Edits to a minibinder against an AraC-family regulator

The target is an AraC-family transcriptional regulator from Actinomycetes, possibly a single domain of it.

Target sequence: MWRQETGITPHQWLLTARINHARELLEVTDLGIEQIAAQSGLGTSTNLRARFRDTLGTTPSAYRRTFQETTMAGPQTRQK

Starting binder sequence: SAEAEARIDAFLVQLTEEAFPELREAVRSGTPFDTFRGRFAERARPRLKAEAERQGMGPELQRPFLHVFDLMFSDARLRPRYEAAQ

Predicted structure:
Amino acid sequence: MWRQETGITPHQWLLTARINHARELLEVTDLGIEQIAAQSGLGTSTNLRARFRDTLGTTPSAYRRTFQETTMAGPQTRQK
Amino acid sequence: SAEAEARIDAFLVQLTEEAFPELREAVRSGTPFDTFRGRFAERARPRLKAEAERQGMGPELQRPFLHVFDLMFSDARLRPRYEAAQ
């Protein structure tokens, strides 16, 4: 029923929310990848990397670096 | 513990499944999205917190799961689909 109206399952919805939380942490904090995986509910850095590749086609580290470079006028010199 | 985290994950999925009939009714009745979200979260969020406490999680361990719950009902994915269904 939900899947027919929205195109996703409850499990996929939960996974998407976790990925979005990880993206926020990558963008606005200096937390390491292991901490981000734990804090976003993805468990391990291995699983976080797998979900990022499947969903966004990139790695968490590359995503953070690209975000920092494209927002040069924003937060300065944020590490990793 | 890993067992406690798995039970909270299952409880989050359960809450999402409980939301579906209520969401469908709200769409059919023309309920504004923010009204549906507020009422469901007001009822469901304390249940998630209580379940985490039953599993022995202190506030610092609860925070990620409560935040994920809030994100599941954020505007980014649910609102456009909800409003399009009306």

All structures and effects described here are predictions from a structural model, and none has been verified by measurement.

Trial 1. The variant with P to N at position 64, in binder helix 3, and L to H at position 78, in helix 4, is likely to bind the target less avidly than the starting design, which serves as the baseline. Neither sequence docks in a reliable orientation, so contacts cannot explain the difference. Both edits are dropped.

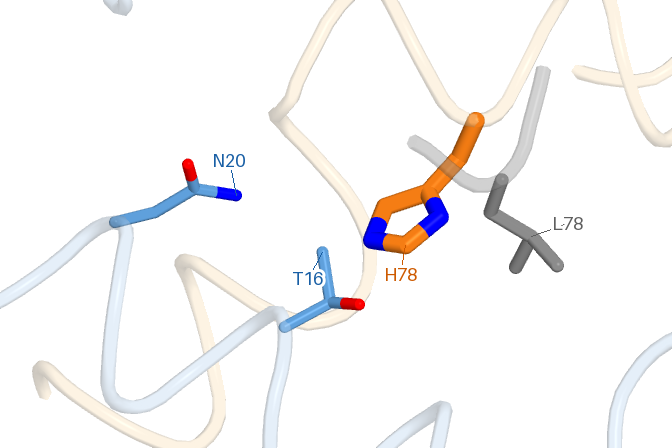
L to H at position 78 near target T16 and N20, with the old binder overlaid on the new pose, the old side chain gray, the new one orange and target residues blue. The close-ups each come from a single predicted structure, whose polar contacts are dashed; the description keeps to bonds found in a majority of the models.

Trial 2. With D to A at position 9, in helix 1, and R to I at position 77, in helix 4, predicted binding underperforms the baseline. Two charged side chains become nonpolar, but the binder's placement remains uncertain and offers no explanation. The starting design stays the baseline.

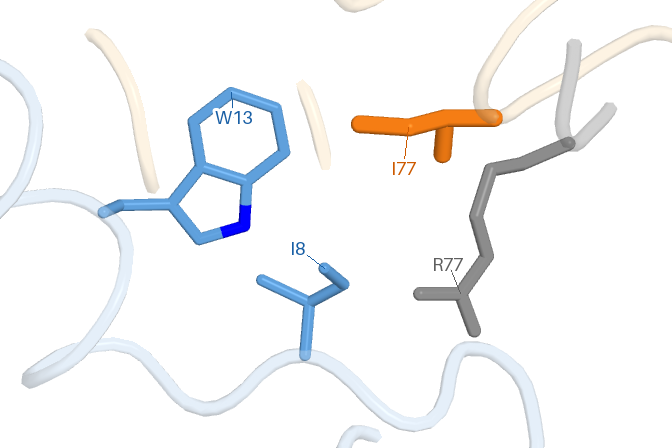
R to I at position 77 near target I8 and W13, with the old binder overlaid on the new pose.

Trial 3. If R to Q at position 81 is made, binding is likely to be much better. The binder now adopts a well-defined pose, in which Q81 of helix 4 rests against target W13. Glutamine is shorter than arginine and uncharged, and may fit more easily beside this indole ring, although there is no reliable earlier pose for comparison. Q81 is carried into the new baseline.

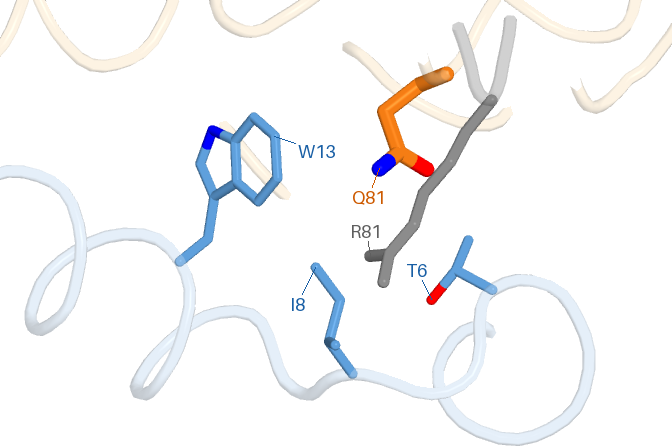
R to Q at position 81, with target T6, I8 and W13.

Trial 4. Following D to A at position 70, the modelled complex shows greatly impaired binding. D70, in helix 3, has no persistent contact with the target, yet the variant loses its defined pose. The contacts do not account for this, and an indirect role in the binder's own structure is only a possibility. D70 stays.

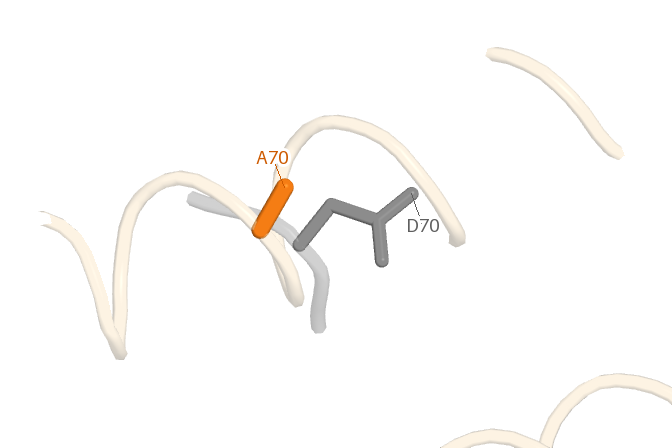
D to A at position 70, with no target residue close enough to be drawn.

Trial 5. The variant with D to K at position 9 and R to N at position 77 is likely to bind far less avidly than the baseline. In the baseline, D9 lies against target L14 and forms a salt bridge with R18, while binder R77 runs along target W13, T16 and A17 and hydrogen-bonds to that threonine. The variant cannot be placed reliably. Lysine may be repelled by R18, and asparagine may be too short to replace the arginine, but the two effects are not separable. Neither edit is kept.

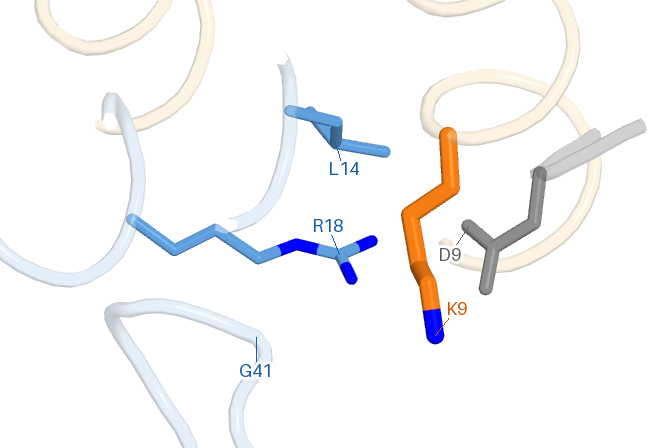
D to K at position 9, with target L14, R18 and G41.

Trial 6. With V to I at position 13 and Q to R at position 81, predicted binding falls far below the baseline. V13, in helix 1, originally sits against target P10 and H11, and Q81 against W13; the variant has no dependable pose. Restoring R81 undoes trial 3 and could be enough to explain the loss, so the trial says little about isoleucine at 13. The baseline stands.

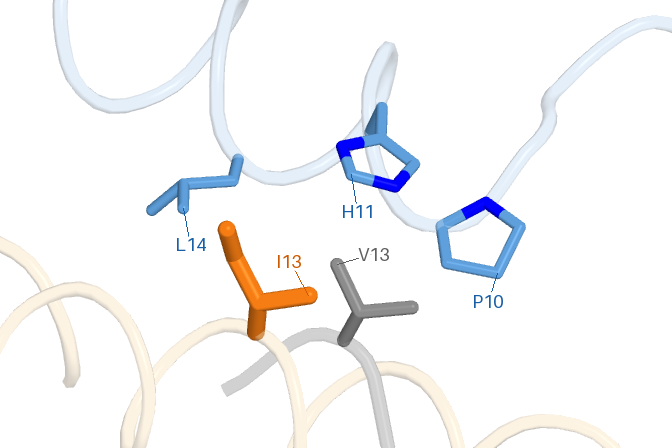
V to I at position 13, with target P10, H11 and L14.

Trial 7. If V to L at position 68 and R to M at position 77 are made, binding is likely to be better. In helix 3, V68 touches only target L14, whereas the longer L68 also reaches A17 and R18. M77 gives up the hydrogen bond to target T16 but still covers W13, T16 and A17. Both changes plausibly suit this largely nonpolar helix face, though neither can be credited alone. L68 and M77 join the baseline.

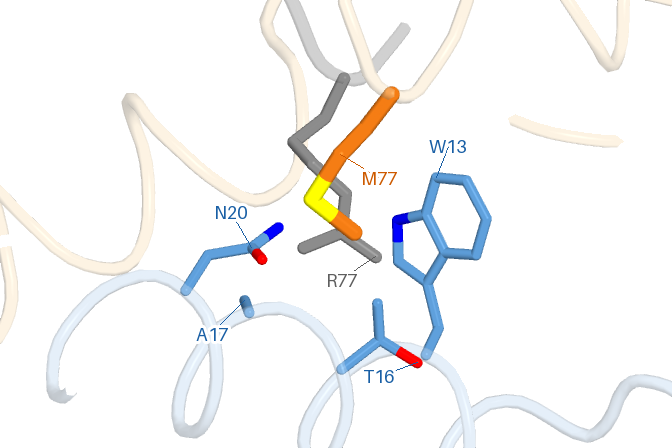
R to M at position 77, with target W13, T16, A17 and N20.

Trial 8. Following T to V at position 16, the modelled complex shows essentially unchanged binding. Binder T16, in helix 1, packs against target P10 and W13. Valine has a similar branched shape, keeps those partners and also meets W2. The threonine hydroxyl therefore seems dispensable, but the added contact brings no clear benefit. The baseline keeps threonine.

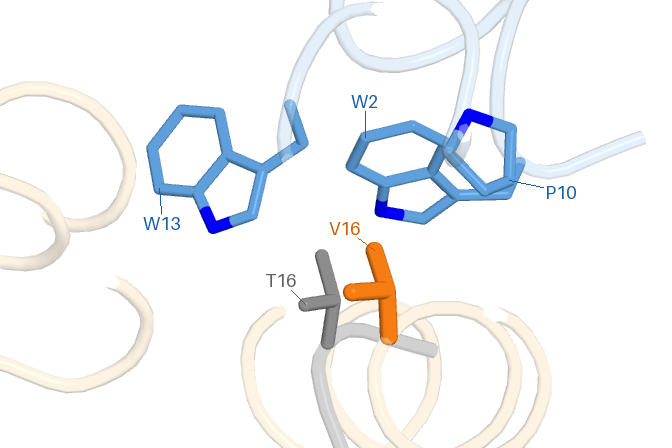
T to V at position 16, with target W2, P10 and W13.

Trial 9. The variant with M to V at position 72 is likely to bind far less avidly than the baseline. M72, in helix 3, nestles against target W13, L14 and A17, and its backbone hydrogen-bonds to W13. Valine retains that bond but no longer packs against the tryptophan. Binder D9 and L68 also lose touch with L14, and binder H67 switches its hydrogen bond from target E24 to H21. Methionine's long, flexible side chain appears to seat the surrounding interface in a way valine cannot. M72 stays.

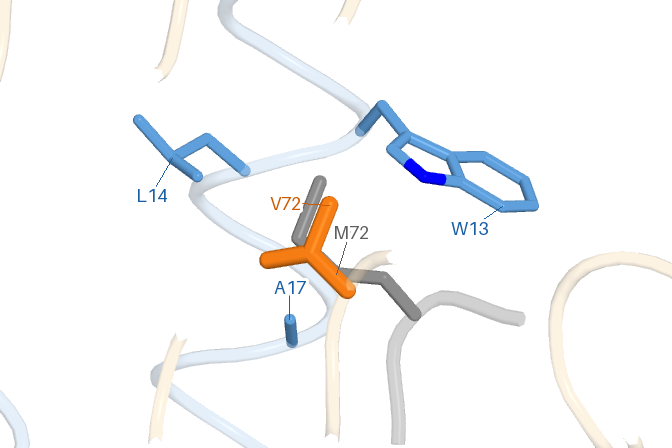
M to V at position 72, with target W13, L14 and A17.

Trial 10. With E to K at position 17 and L to F at position 71, predicted binding underperforms the baseline by a wide margin. In helix 1, E17 touches target W2 and P10, while K17 keeps only P10. In helix 3, L71 lies against target H21, and F71 extends to E24 as well. Binder V13 also loses P10. The charge reversal or the bulkier ring may shift the binder, but the pair does not reveal which. Both edits are discarded.

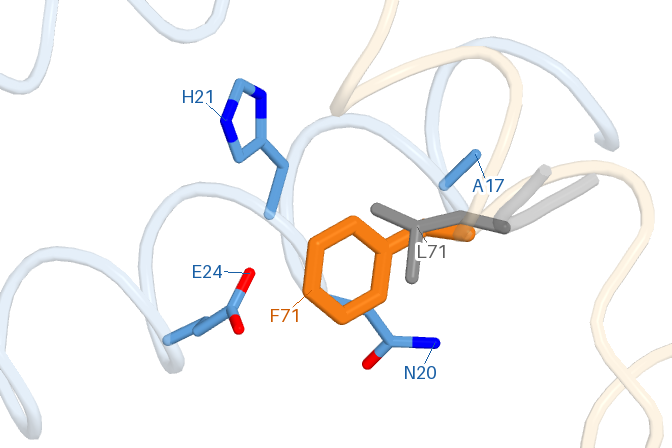
L to F at position 71, with target A17, N20, H21 and E24.

Trial 11. If F to S at position 20 and L to K at position 78 are made, binding is likely to be much poorer. F20 in helix 1 and L78 in helix 4 both contact target W13, and the variant no longer settles into a defined pose. Replacing them with a small polar residue and a charged one probably strips away the ring's hydrophobic surroundings, though each edit's share is unknown. The baseline is unchanged.

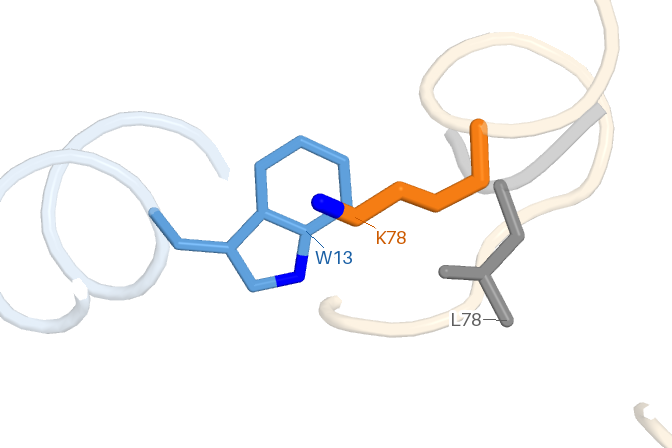
L to K at position 78 near target W13, with the variant overlaid on the earlier design's pose.

Trial 12. Following T to Y at position 16, the modelled complex shows impaired binding. Tyrosine keeps the threonine's contacts with target P10 and W13 and adds W2. Valine has those same partners without a penalty, so the contacts alone do not explain the result; the large ring may fit the space poorly. The edit is dropped.

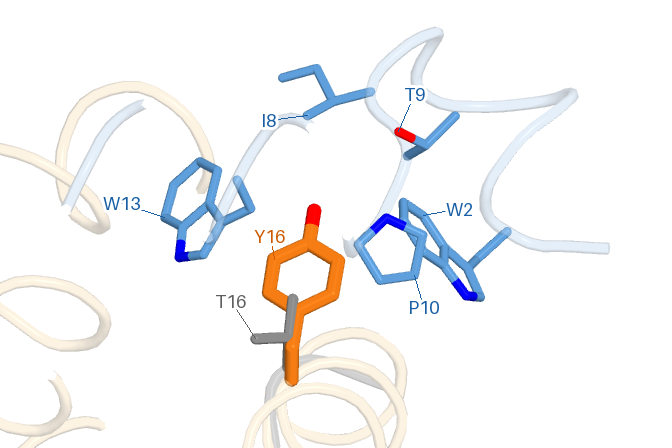
T to Y at position 16, with target W2, I8, T9, P10 and W13.

Trial 13. The variant with T to I at position 16 is likely to bind about as well as the baseline. Isoleucine holds on to target P10 and W13 and reaches L14, while binder D9 loses its own contact with L14, so the changes may offset each other. Taken together, threonine, valine, isoleucine and tyrosine suggest that this site prefers a compact, branched side chain. Threonine remains.

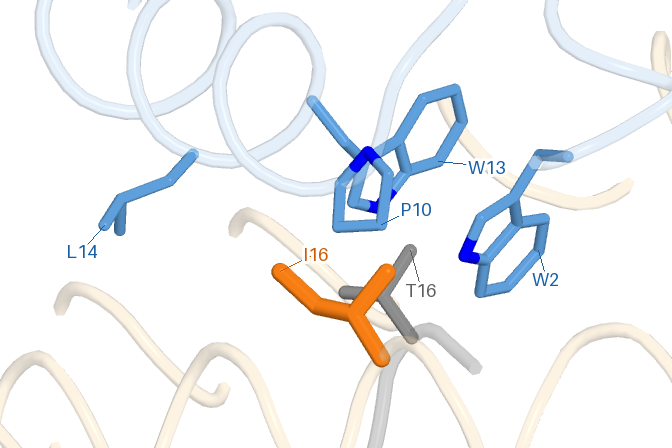
T to I at position 16, with target W2, P10, W13 and L14.

Trial 14. With L to Y at position 68 and L to F at position 78, predicted binding underperforms the baseline. Y68 keeps the leucine's contacts with target L14 and R18, trades A17 for H21 and hydrogen-bonds to the backbone of target S40. Binder L71 picks up A17. F78 only grazes target W13, which L78 packs against. Poorer packing at either site may outweigh the new hydrogen bond. Both leucines stay.

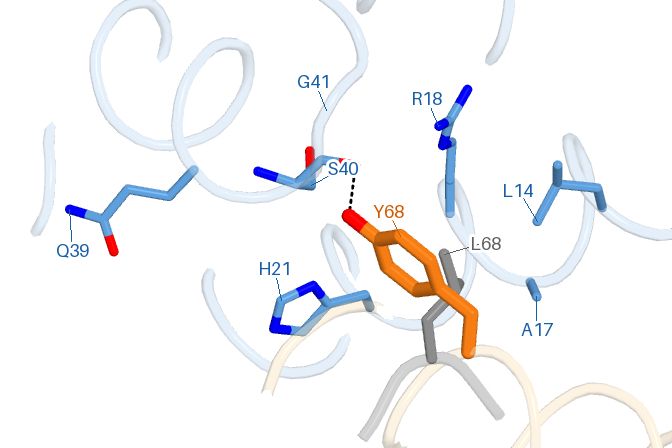
L to Y at position 68, with target L14, A17, R18, H21 and S40 among the residues drawn.

Trial 15. If D to Y at position 9 is made, binding is likely to be poorer. Tyrosine lies against target L14 and R18 but cannot form aspartate's salt bridge with that arginine. This isolated edit suggests that the negative charge is worth more here than a larger packing surface, which is also consistent with the lysine result in trial 5. D9 is retained.

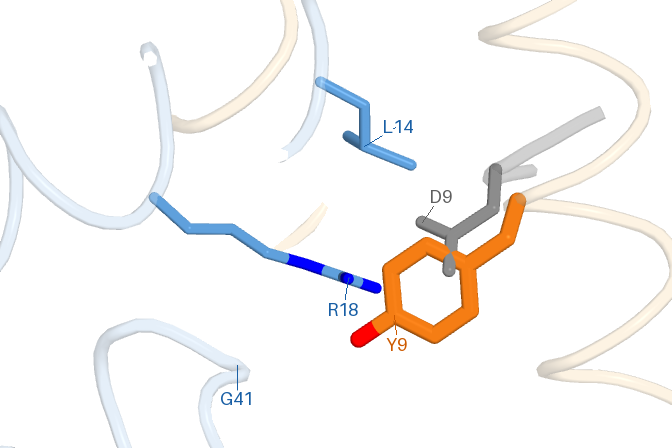
D to Y at position 9, with target L14, R18 and G41.

Trial 16. Following P to R at position 64, the modelled complex shows improved binding. P64 makes no lasting contact with the target, whereas the long arginine reaches Q39 and packs against it. The gain may come from this wider interface, or from removing a proline from helix 3. R64 enters the baseline.

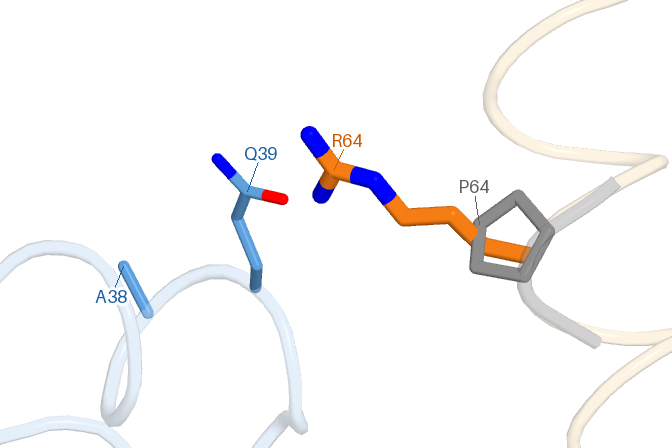
P to R at position 64, with target A38 and Q39.

Trial 17. The variant with E to R at position 17 and P to R at position 21 is likely to bind about as well as the baseline. R17 touches target P10 as the glutamate does, and position 21, also in helix 1, has no consistent target contact with either residue. Binder R64 loses Q39 without a clear cost, which casts some doubt on that contact as the source of its benefit. Neither edit is carried forward.

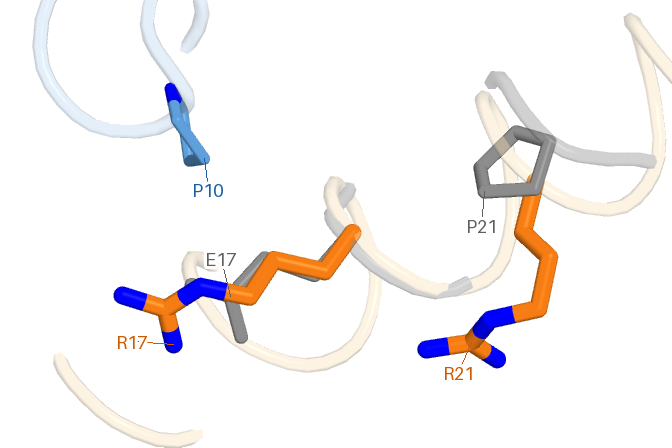
E to R at position 17 and P to R at position 21, with target P10.

The best design overall comes from trial 16. It carries R to Q at position 81, V to L at 68, R to M at 77 and P to R at 64, and is predicted to bind far better than the start, with a confidently modelled interface.

Final binder sequence: SAEAEARIDAFLVQLTEEAFPELREAVRSGTPFDTFRGRFAERARPRLKAEAERQGMGPELQRRFLHLFDLMFSDAMLRPQYEAAQ

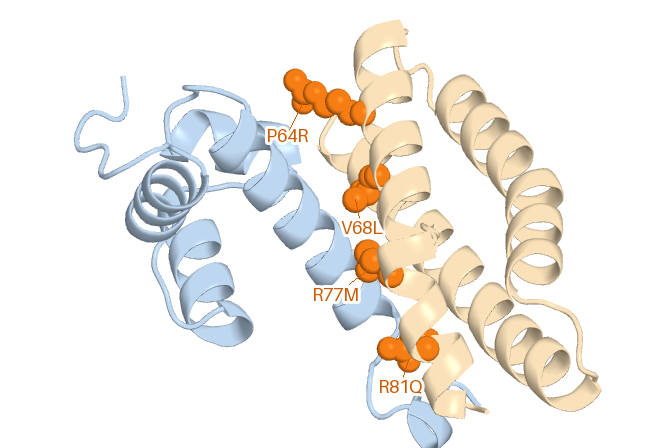
The whole final complex, with the target pale blue, the binder pale orange and side chains that differ from the start as orange spheres.

For this target, the predictions favor a binder that surrounds W13 with uncharged side chains and covers the neighboring L14 and A17 with aliphatic ones. The binder's T16, F20, M72, M77, L78 and Q81 all meet the tryptophan. Single edits support glutamine over arginine at 81, methionine over valine at 72, and a compact, branched residue at 16. L68 and M77 are favored as a pair.

Around this core, the predictions favor aspartate at binder position 9 to pair with target R18, and arginine over proline at 64, near target Q39. Binder L12 covers target L14, V13 and E17 rest on P10, and H67 and L71 meet H21, with H67 also hydrogen-bonding to E24, though none of these is tested alone.

The models argue against shortening M72, giving up the charge at 9, placing tyrosine at 16, or making 20 and 78 polar together. Every variant that introduces a larger aromatic side chain fares worse, even when it gains contacts. D70 is also best left in place, despite having no steady contact with the target.